Substitutions in an antibody Fv modelled against a Myxococcia acyl carrier protein

The Fv covered a surface of the acyl carrier protein from Myxococcia formed by the first helix, the end of a later helix with its following loop, and both termini. All structures and effects of sequence changes were inferred from computational predictions, not measured.

Target sequence: MHTDEQIITLFKEAVKEVDTGTKVGDVTMATELSSLGLDSVMTMEVIGVMEEKLNIRFPDEDLATIKRMGDLAGLVRKLS

Starting Fv: VH: QVQLVQSGAEVKKPGSSVKVSCKASGYTFSSYASHWVRQAPGQGLEWMGWIIPFADMTQYNEKFKGRVTITADKSTSTAYMELSSLRSEDTAVYYCARLTNKDAYWGQGTTVTVSS VL: DIQMTQSPSSLSASVGDRVTITCKASQNIDNRLAWYQQKPGKAPKSLISSATTLQSGVPSRFSGSGSGTDFTLTISSLQPEDFATYFCQQQVSGKFTFGQGTKVEIK

Folding the sequences together gives this model.
């Protein structure tokens, strides 16, 4: 089972791959993804990078439910 | 050029352990999952697990849960797979691979023979 | 876990034949399916990713089709170098599963 820290680490690496200039600060499971300075296009690109690294596919209906880091982490665990 | 080079063949007794290495070159090792897949003689491919070295993140096939450990050494760009409590049915060729949804690269395979 | 079932398990064919191999997933995997070729004593070689995308250096006689649960690998005109075992693989969960393989033999 993937830990919160592992998933956050992978997420932060994915953000760097999408835009090297964007720095995300402290991230917890409660953190709203919208608060990280990512627009909706960048957020989808970050999720796409995570899909590639984890070899998973997030169903479109599940993507619409993601508001907080915890929501993303829950889907990663469910699909892993 | 992506290249995966594995350690040599092993002959093991039942109940022992084996650790196979896979040295990667030609890509950013820490950023990609290193997979382990085995193939028993005359049989199909069986996925064992993967590691993403950057996050020290692993996933295992539950069939091997408790017997397989996959690790990585980022400084040498080397992945390892250790299988414990060996049985005769663990006799197989063990492959490391970089498998993505776009491409795949495979090591040459390591024959592990478990003789009783 | 997602089960991948290939059929047939083996087939005999002549050079020039059209060969069709199928792969069925136990649940919807969208287009996240890869095909591999394996010759005796060799590691698998990637043929197709994402159900339909031909890999670099793979001859155009190979094609993939399908989505959801039912997938097909087609060799339009079998060549002597195509006698091998073929595997499908799902790529929608972090836990990979391969089909059991299809051995293509010369008749």
């Amino acid at each position: 089972m993937h830990t919160d820290e592992q998933i956050i680490t992978l997420f932060k690496e994915a953000v760097k791959e999408v835009d090297t200039g964007t720095k995300v600060g402290d991230v917890t499971m409660a953190t709203e993804l919208s608060s990280l300075g990512l627009d909706s296009v960048m957020t989808m690109e970050v999720i796409g990078v995570m899909e590639e690294k984890l070899n998973i596919r997030f169903p479109d209906e599940d993507l619409a439910t993601i508001k907080r880091m915890g929501d993303l982490a829950g889907l990663v665990r469910k699909l892993s | 050029q992506v290249q995966l080079v594995q350690s040599g063949a092993e002959v093991k007794k039942p109940g022992s352990s084996v650790k196979v290495s896979c040295k990667a070159s030609g890509y950013t090792f820490s950023s990609y999952a290193s997979h382990w897949v085995r193939q028993a003689p005359g049989q199909g491919l069986e996925w064992m697990g993967w590691i993403i070295p950057f996050a020290d993140m692993t996933q295992y096939n539950e069939k091997f849960k408790g017997r397989v450990t996959i690790t990585a050494d980022k400084s040498t760009s080397t992945a390892y797979m250790e299988l414990s409590s060996l049985r005769s049915e663990d006799t197989a060729v063990y492959y490391c691979a970089r498998l993505t949804n776009k491409d795949a690269y495979w090591g040459q395979g390591t024959t592990v023979t478990v003789s009783s | 876990d997602i089960q991948m079932t290939q059929s047939p398990s083996s087939l005999s064919a002549s050079v020039g034949d059209r060969v069709t191999i199928t792969c069925k997933a136990s649940q919807n995997i969208d287009n996240r399916l890869a095909w591999y070729q394996q010759k005796p004593g060799k590691a698998p070689k990637s043929l197709i990713s994402s159900a339909t995308t031909l890999q670099s250096g793979v001859p155009s006689r190979f094609s993939g089709s399908g989505s959801g649960t039912d997938f097909t690998l087609t060799i339009s005109s079998l060549q002597p170098e195509d006698f091998a075992t073929y595997f499908c693989q799902q790529q929608v969960s972090g836990k990979f599963t391969f089909g059991q393989g299809t051995k293509v033999e010369i008749k």

Residues were numbered sequentially along each chain, with HC and LC marking the Fv's heavy and light chains. Each mutant was made from and compared with the reference, the best design up to that point.

LC F96->I was expected to improve binding. The CDR-L3 phenylalanine had rested against target N55, which isoleucine only grazed. HC T100 and K102 now met target E52, and the HC N101 backbone hydrogen-bonded to N55, although the salt bridge from LC D30 to target R57 and two CDR-H2 contacts disappeared. The smaller side chain may have let CDR-H3 settle closer. This mutant became the reference.

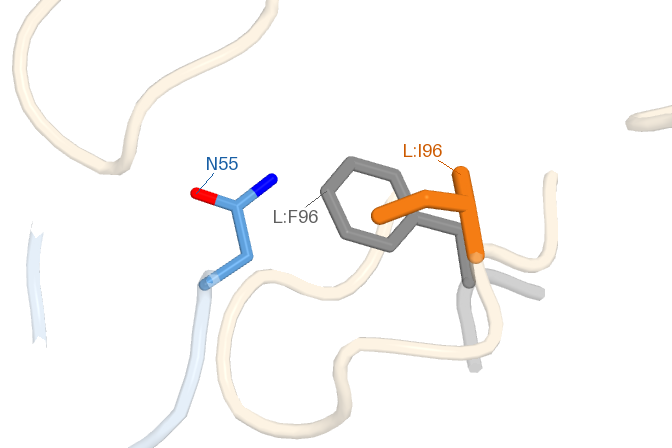
LC F96->I beside target N55, with the old side chain gray, the new one orange and target residues blue. Throughout, dashed lines are the polar contacts of just the one model drawn; only those that persist from model to model count as bonds in the text.

The HC N101->D mutant was predicted to bind less avidly than the reference and was dropped. In CDR-H3, a backbone hydrogen bond to target N55 gave way to a carboxylate near target E52, and HC K102 lost contact with E52. Repulsion between the two acids was a plausible cause.

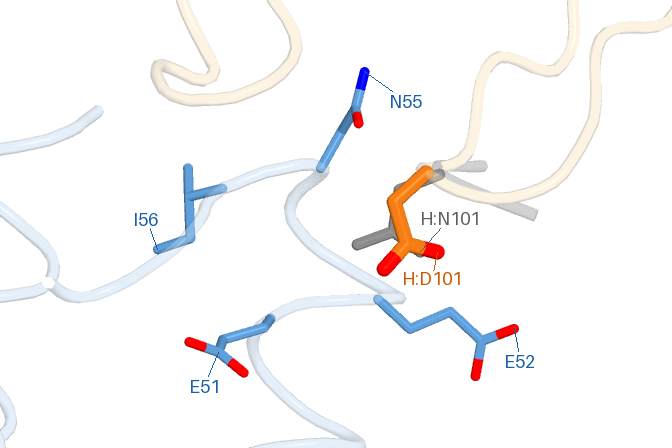
HC N101->D with target E51, E52, N55 and I56.

For LC S93->L, the predicted result was a loss of binding relative to the reference. The CDR-L3 serine had lightly touched target N55, I56 and L79, whereas the leucine backbone bonded to target D39 in a different pose. The original site may have accommodated leucine poorly. Serine was retained.

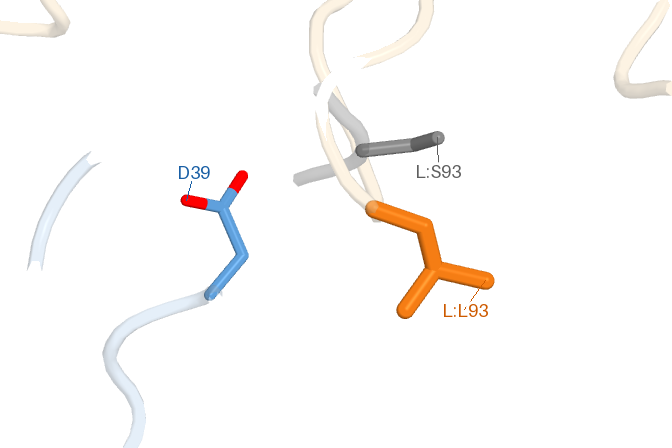
LC S93->L with target D39, the old binder superimposed on the new pose.

The HC I52->T mutant was modelled as binding far less strongly than the reference and was discarded. This CDR-H2 isoleucine had nestled against target L10 and L54; with threonine, no reliable complex emerged. A shorter, polar side chain probably could not cover that hydrophobic patch.

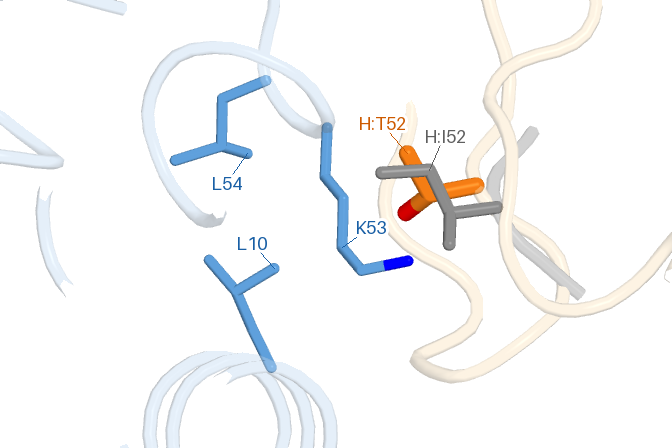
HC I52->T with target L10, K53 and L54.

HC Y32->K + HC M57->V was predicted to make the Fv a much looser binder, and neither was kept. Y32 in CDR-H1 had brushed target E52, and M57 in CDR-H2 had lain against target H2 and Q6. In an altered pose, lysine skimmed target E17, V18 and E45, while valine met target M44. The two effects could not be separated.

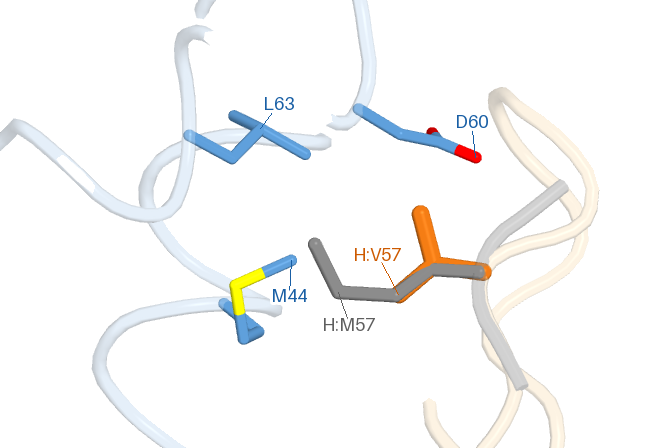
HC M57->V with target M44, D60 and L63, the old binder superimposed on the new pose.

HC L99->A + LC V92->E was expected to weaken binding greatly and was set aside. CDR-H3 position 99 barely reached target N55 with either side chain. In CDR-L3, glutamate kept valine's faint contacts with target I56 and R57, lost those with N55 and L79, and formed no salt bridge. These small changes did not explain so large a loss.

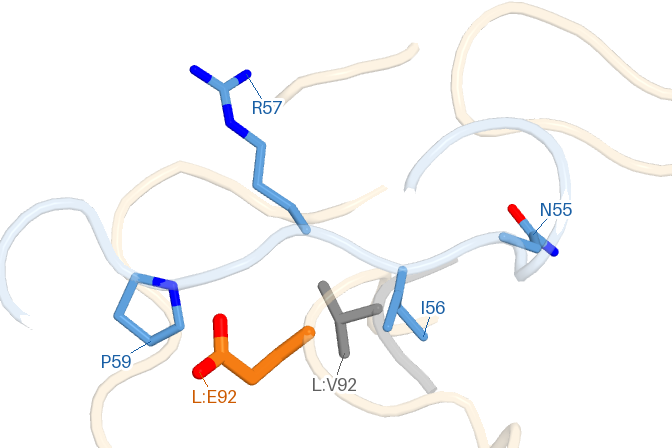
LC V92->E with target N55, I56, R57 and P59.

The LC R32->K mutant was predicted to bind far less avidly than the reference. Both side chains at this CDR-L1 position lay against target R57 despite sharing its charge, and LC V92 even gained a backbone hydrogen bond to R57. The contacts left the loss unexplained, though arginine's flat guanidinium can stack on another arginine as lysine's amine cannot. Arginine stayed.

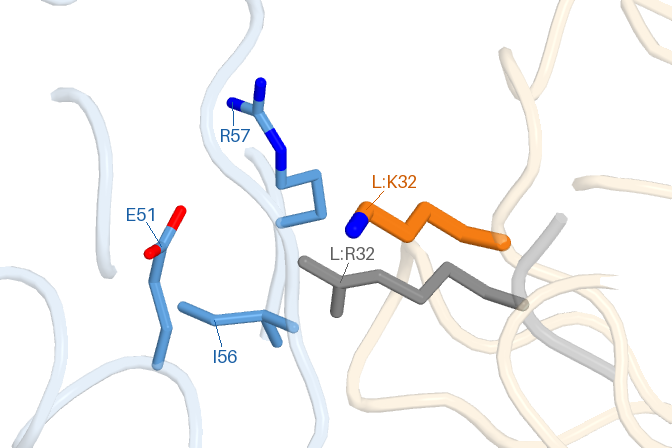
LC R32->K with target E51, I56 and R57.

For LC Q91->G + LC V92->Y, the computed result was a gain in binding. CDR-L3 position 91 remained marginal to target N55 and I56, but tyrosine packed against target R57 and paired with its backbone, where valine had only grazed it. LC D30 regained its salt bridge to R57, and LC R32 formed one with target E51 and hydrogen-bonded to the target I56 backbone; HC N101 lost its bond to N55. Aromatic packing and glycine's flexibility could each have contributed. Both entered the reference.

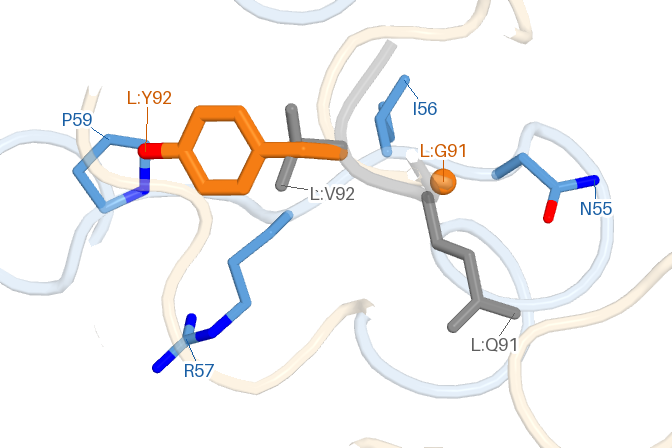
LC Q91->G + LC V92->Y with target N55, I56, R57 and P59.

The LC S93->N mutant was predicted to bind more strongly and became the reference. Serine's glancing contacts with target N55, I56, L79 and S80 were replaced by a backbone-to-backbone hydrogen bond with N55. Asparagine may therefore have acted by favoring a loop shape suited to main-chain pairing.

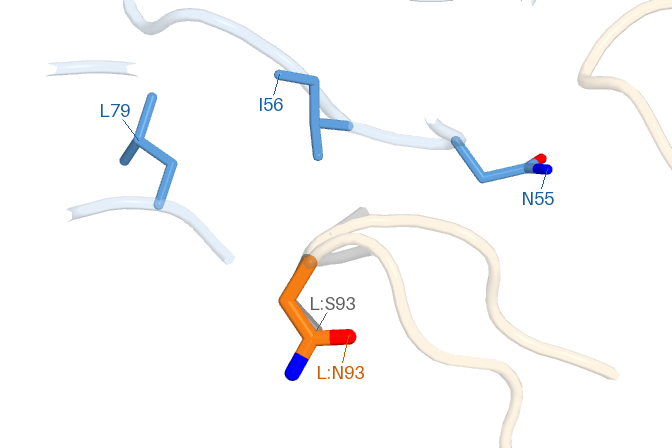
LC S93->N with target N55, I56 and L79.

HC F54->S made the Fv a tighter binder in the prediction and was carried forward. The CDR-H2 ring had lain on target T9 and E13, whereas serine hydrogen-bonded to E13. HC Y32 also gained a hydrogen bond to target E17 and packing against E17 and E52. A small hydroxyl donor apparently suited this acidic helix face better than a bulky hydrophobe.

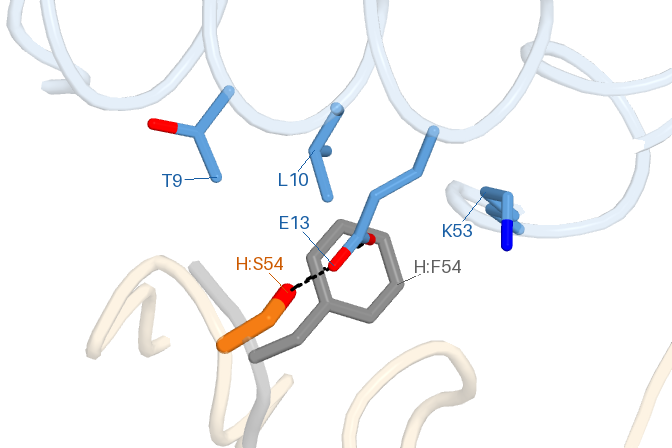
HC F54->S with target T9, L10, E13 and K53.

LC N93->D was expected to leave binding essentially as it was. Aspartate preserved the backbone bond to target N55, suggesting that shape mattered more than charge here. Asparagine remained in the reference.

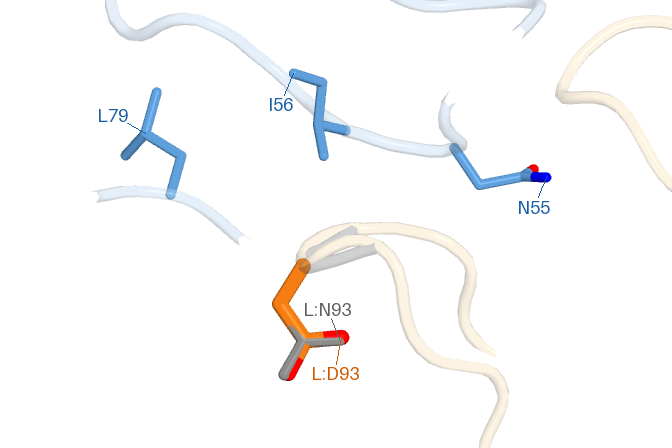
LC N93->D with target N55, I56 and L79.

The HC Y32->K + HC T58->Q mutant was predicted to bind far less avidly and was dropped. Tyrosine had hydrogen-bonded to target E17 and contacted E52 and K53; in a changed pose, lysine instead touched target V18 and bonded to its backbone. CDR-H2 position 58 lost its faint contact with target M1 and H2. Both mutants carrying HC K32 had shifted pose, which implicated the lysine, although it was never tested alone.

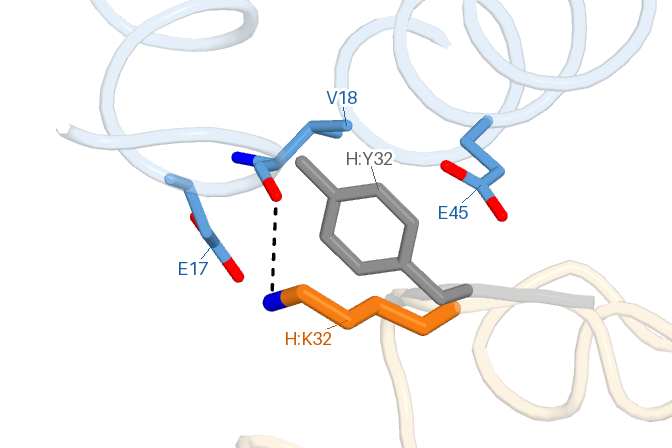
HC Y32->K with target E17, V18 and E45, the old binder superimposed on the new pose.

For HC R98->T, the predicted binding was roughly at parity with the reference. Neither residue, at the base of CDR-H3, made lasting contact with the target, which probably explained the tolerance. Arginine was left in place.

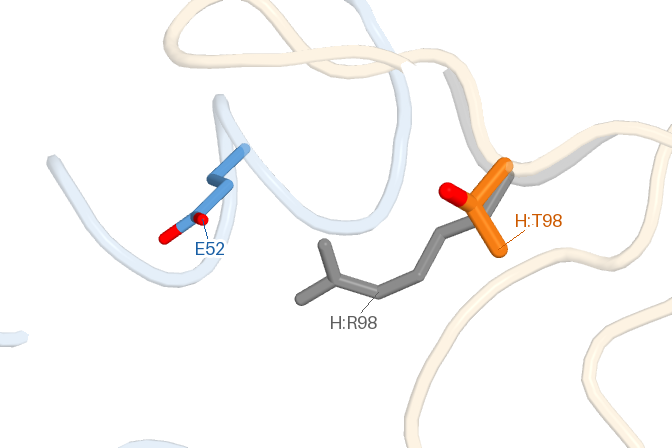
HC R98->T with target E52.

The LC R32->W mutant was modelled as binding less strongly and was not adopted. Tryptophan spread over target E51, N55, I56 and R57 but gave up the E51 salt bridge and the I56 backbone bond, while HC W50 lost contact with target L54. Broad packing seemed only a partial substitute for the guanidinium group.

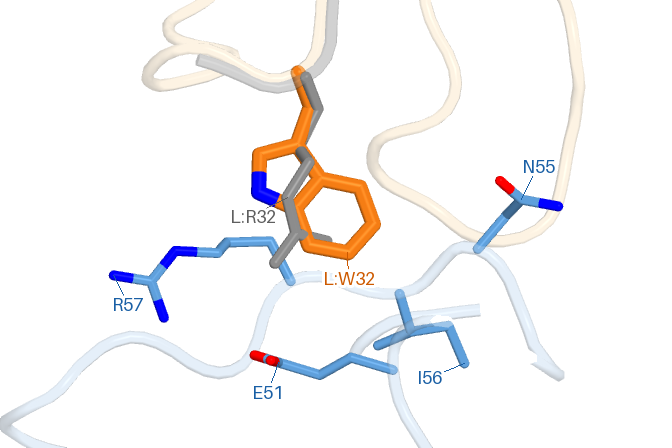
LC R32->W with target E51, N55, I56 and R57.

HC S54->G + LC R32->L was computed to make the Fv a much looser binder, and the reference stood. Glycine lost the hydrogen bond to target E13 and only grazed T9; leucine still touched target R57 but lost the bonds to E51 and I56. HC Y32 withdrew from target E52 and K53, and HC A55 lost its backbone bond to target Q6. New contacts from HC N101 to E52 and LC N31 to R57 apparently did not compensate. Either substitution could have dominated.

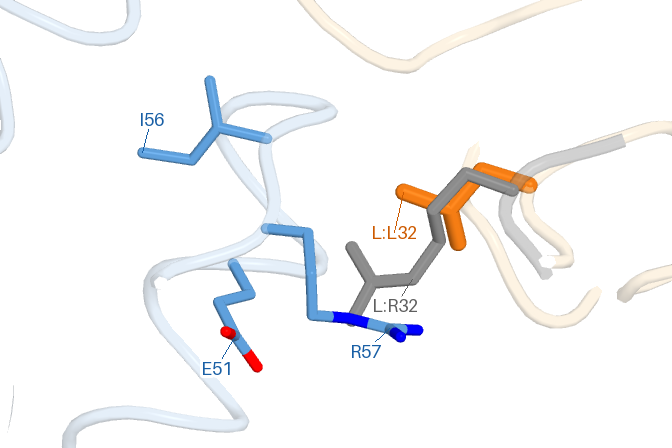
LC R32->L with target E51, I56 and R57.

The best design overall carried HC F54->S + LC Q91->G + LC V92->Y + LC S93->N + LC F96->I. It was predicted to bind far better than the starting Fv, with a confidently modelled interface.

Final Fv: VH: QVQLVQSGAEVKKPGSSVKVSCKASGYTFSSYASHWVRQAPGQGLEWMGWIIPSADMTQYNEKFKGRVTITADKSTSTAYMELSSLRSEDTAVYYCARLTNKDAYWGQGTTVTVSS VL: DIQMTQSPSSLSASVGDRVTITCKASQNIDNRLAWYQQKPGKAPKSLISSATTLQSGVPSRFSGSGSGTDFTLTISSLQPEDFATYFCQQGYNGKITFGQGTKVEIK

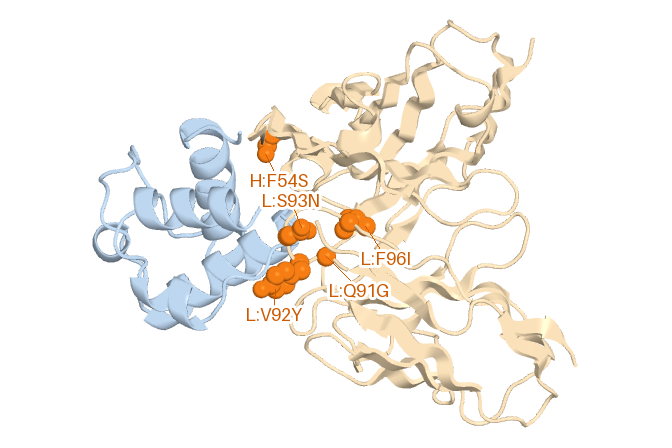
The whole final complex, with the target pale blue, the binder pale orange and side chains that differ from the start as orange spheres.

The predictions favored a hydrophobic core with polar edges. HC I52, W50 and M57 covered target L10, L54 and I7, while the hydroxyls of HC S54 and Y32 served target E13 and E17. Along the target's N55 to R57 loop, the models preferred main-chain pairing by CDR-L3, with asparagine or aspartate at LC 93, isoleucine over phenylalanine at LC 96, and the combination of LC G91 and Y92. Target E51 and R57 were matched by arginine at LC 32 and aspartate at LC 30.

The predictions disfavored threonine at HC 52, an acid at HC 101 beside target E52, leucine at LC 93, and every tested replacement of LC R32, even lysine. Lysine at HC 32 and the other substitutions tested only in unfavorable pairs remained suspect, without individual evidence against them.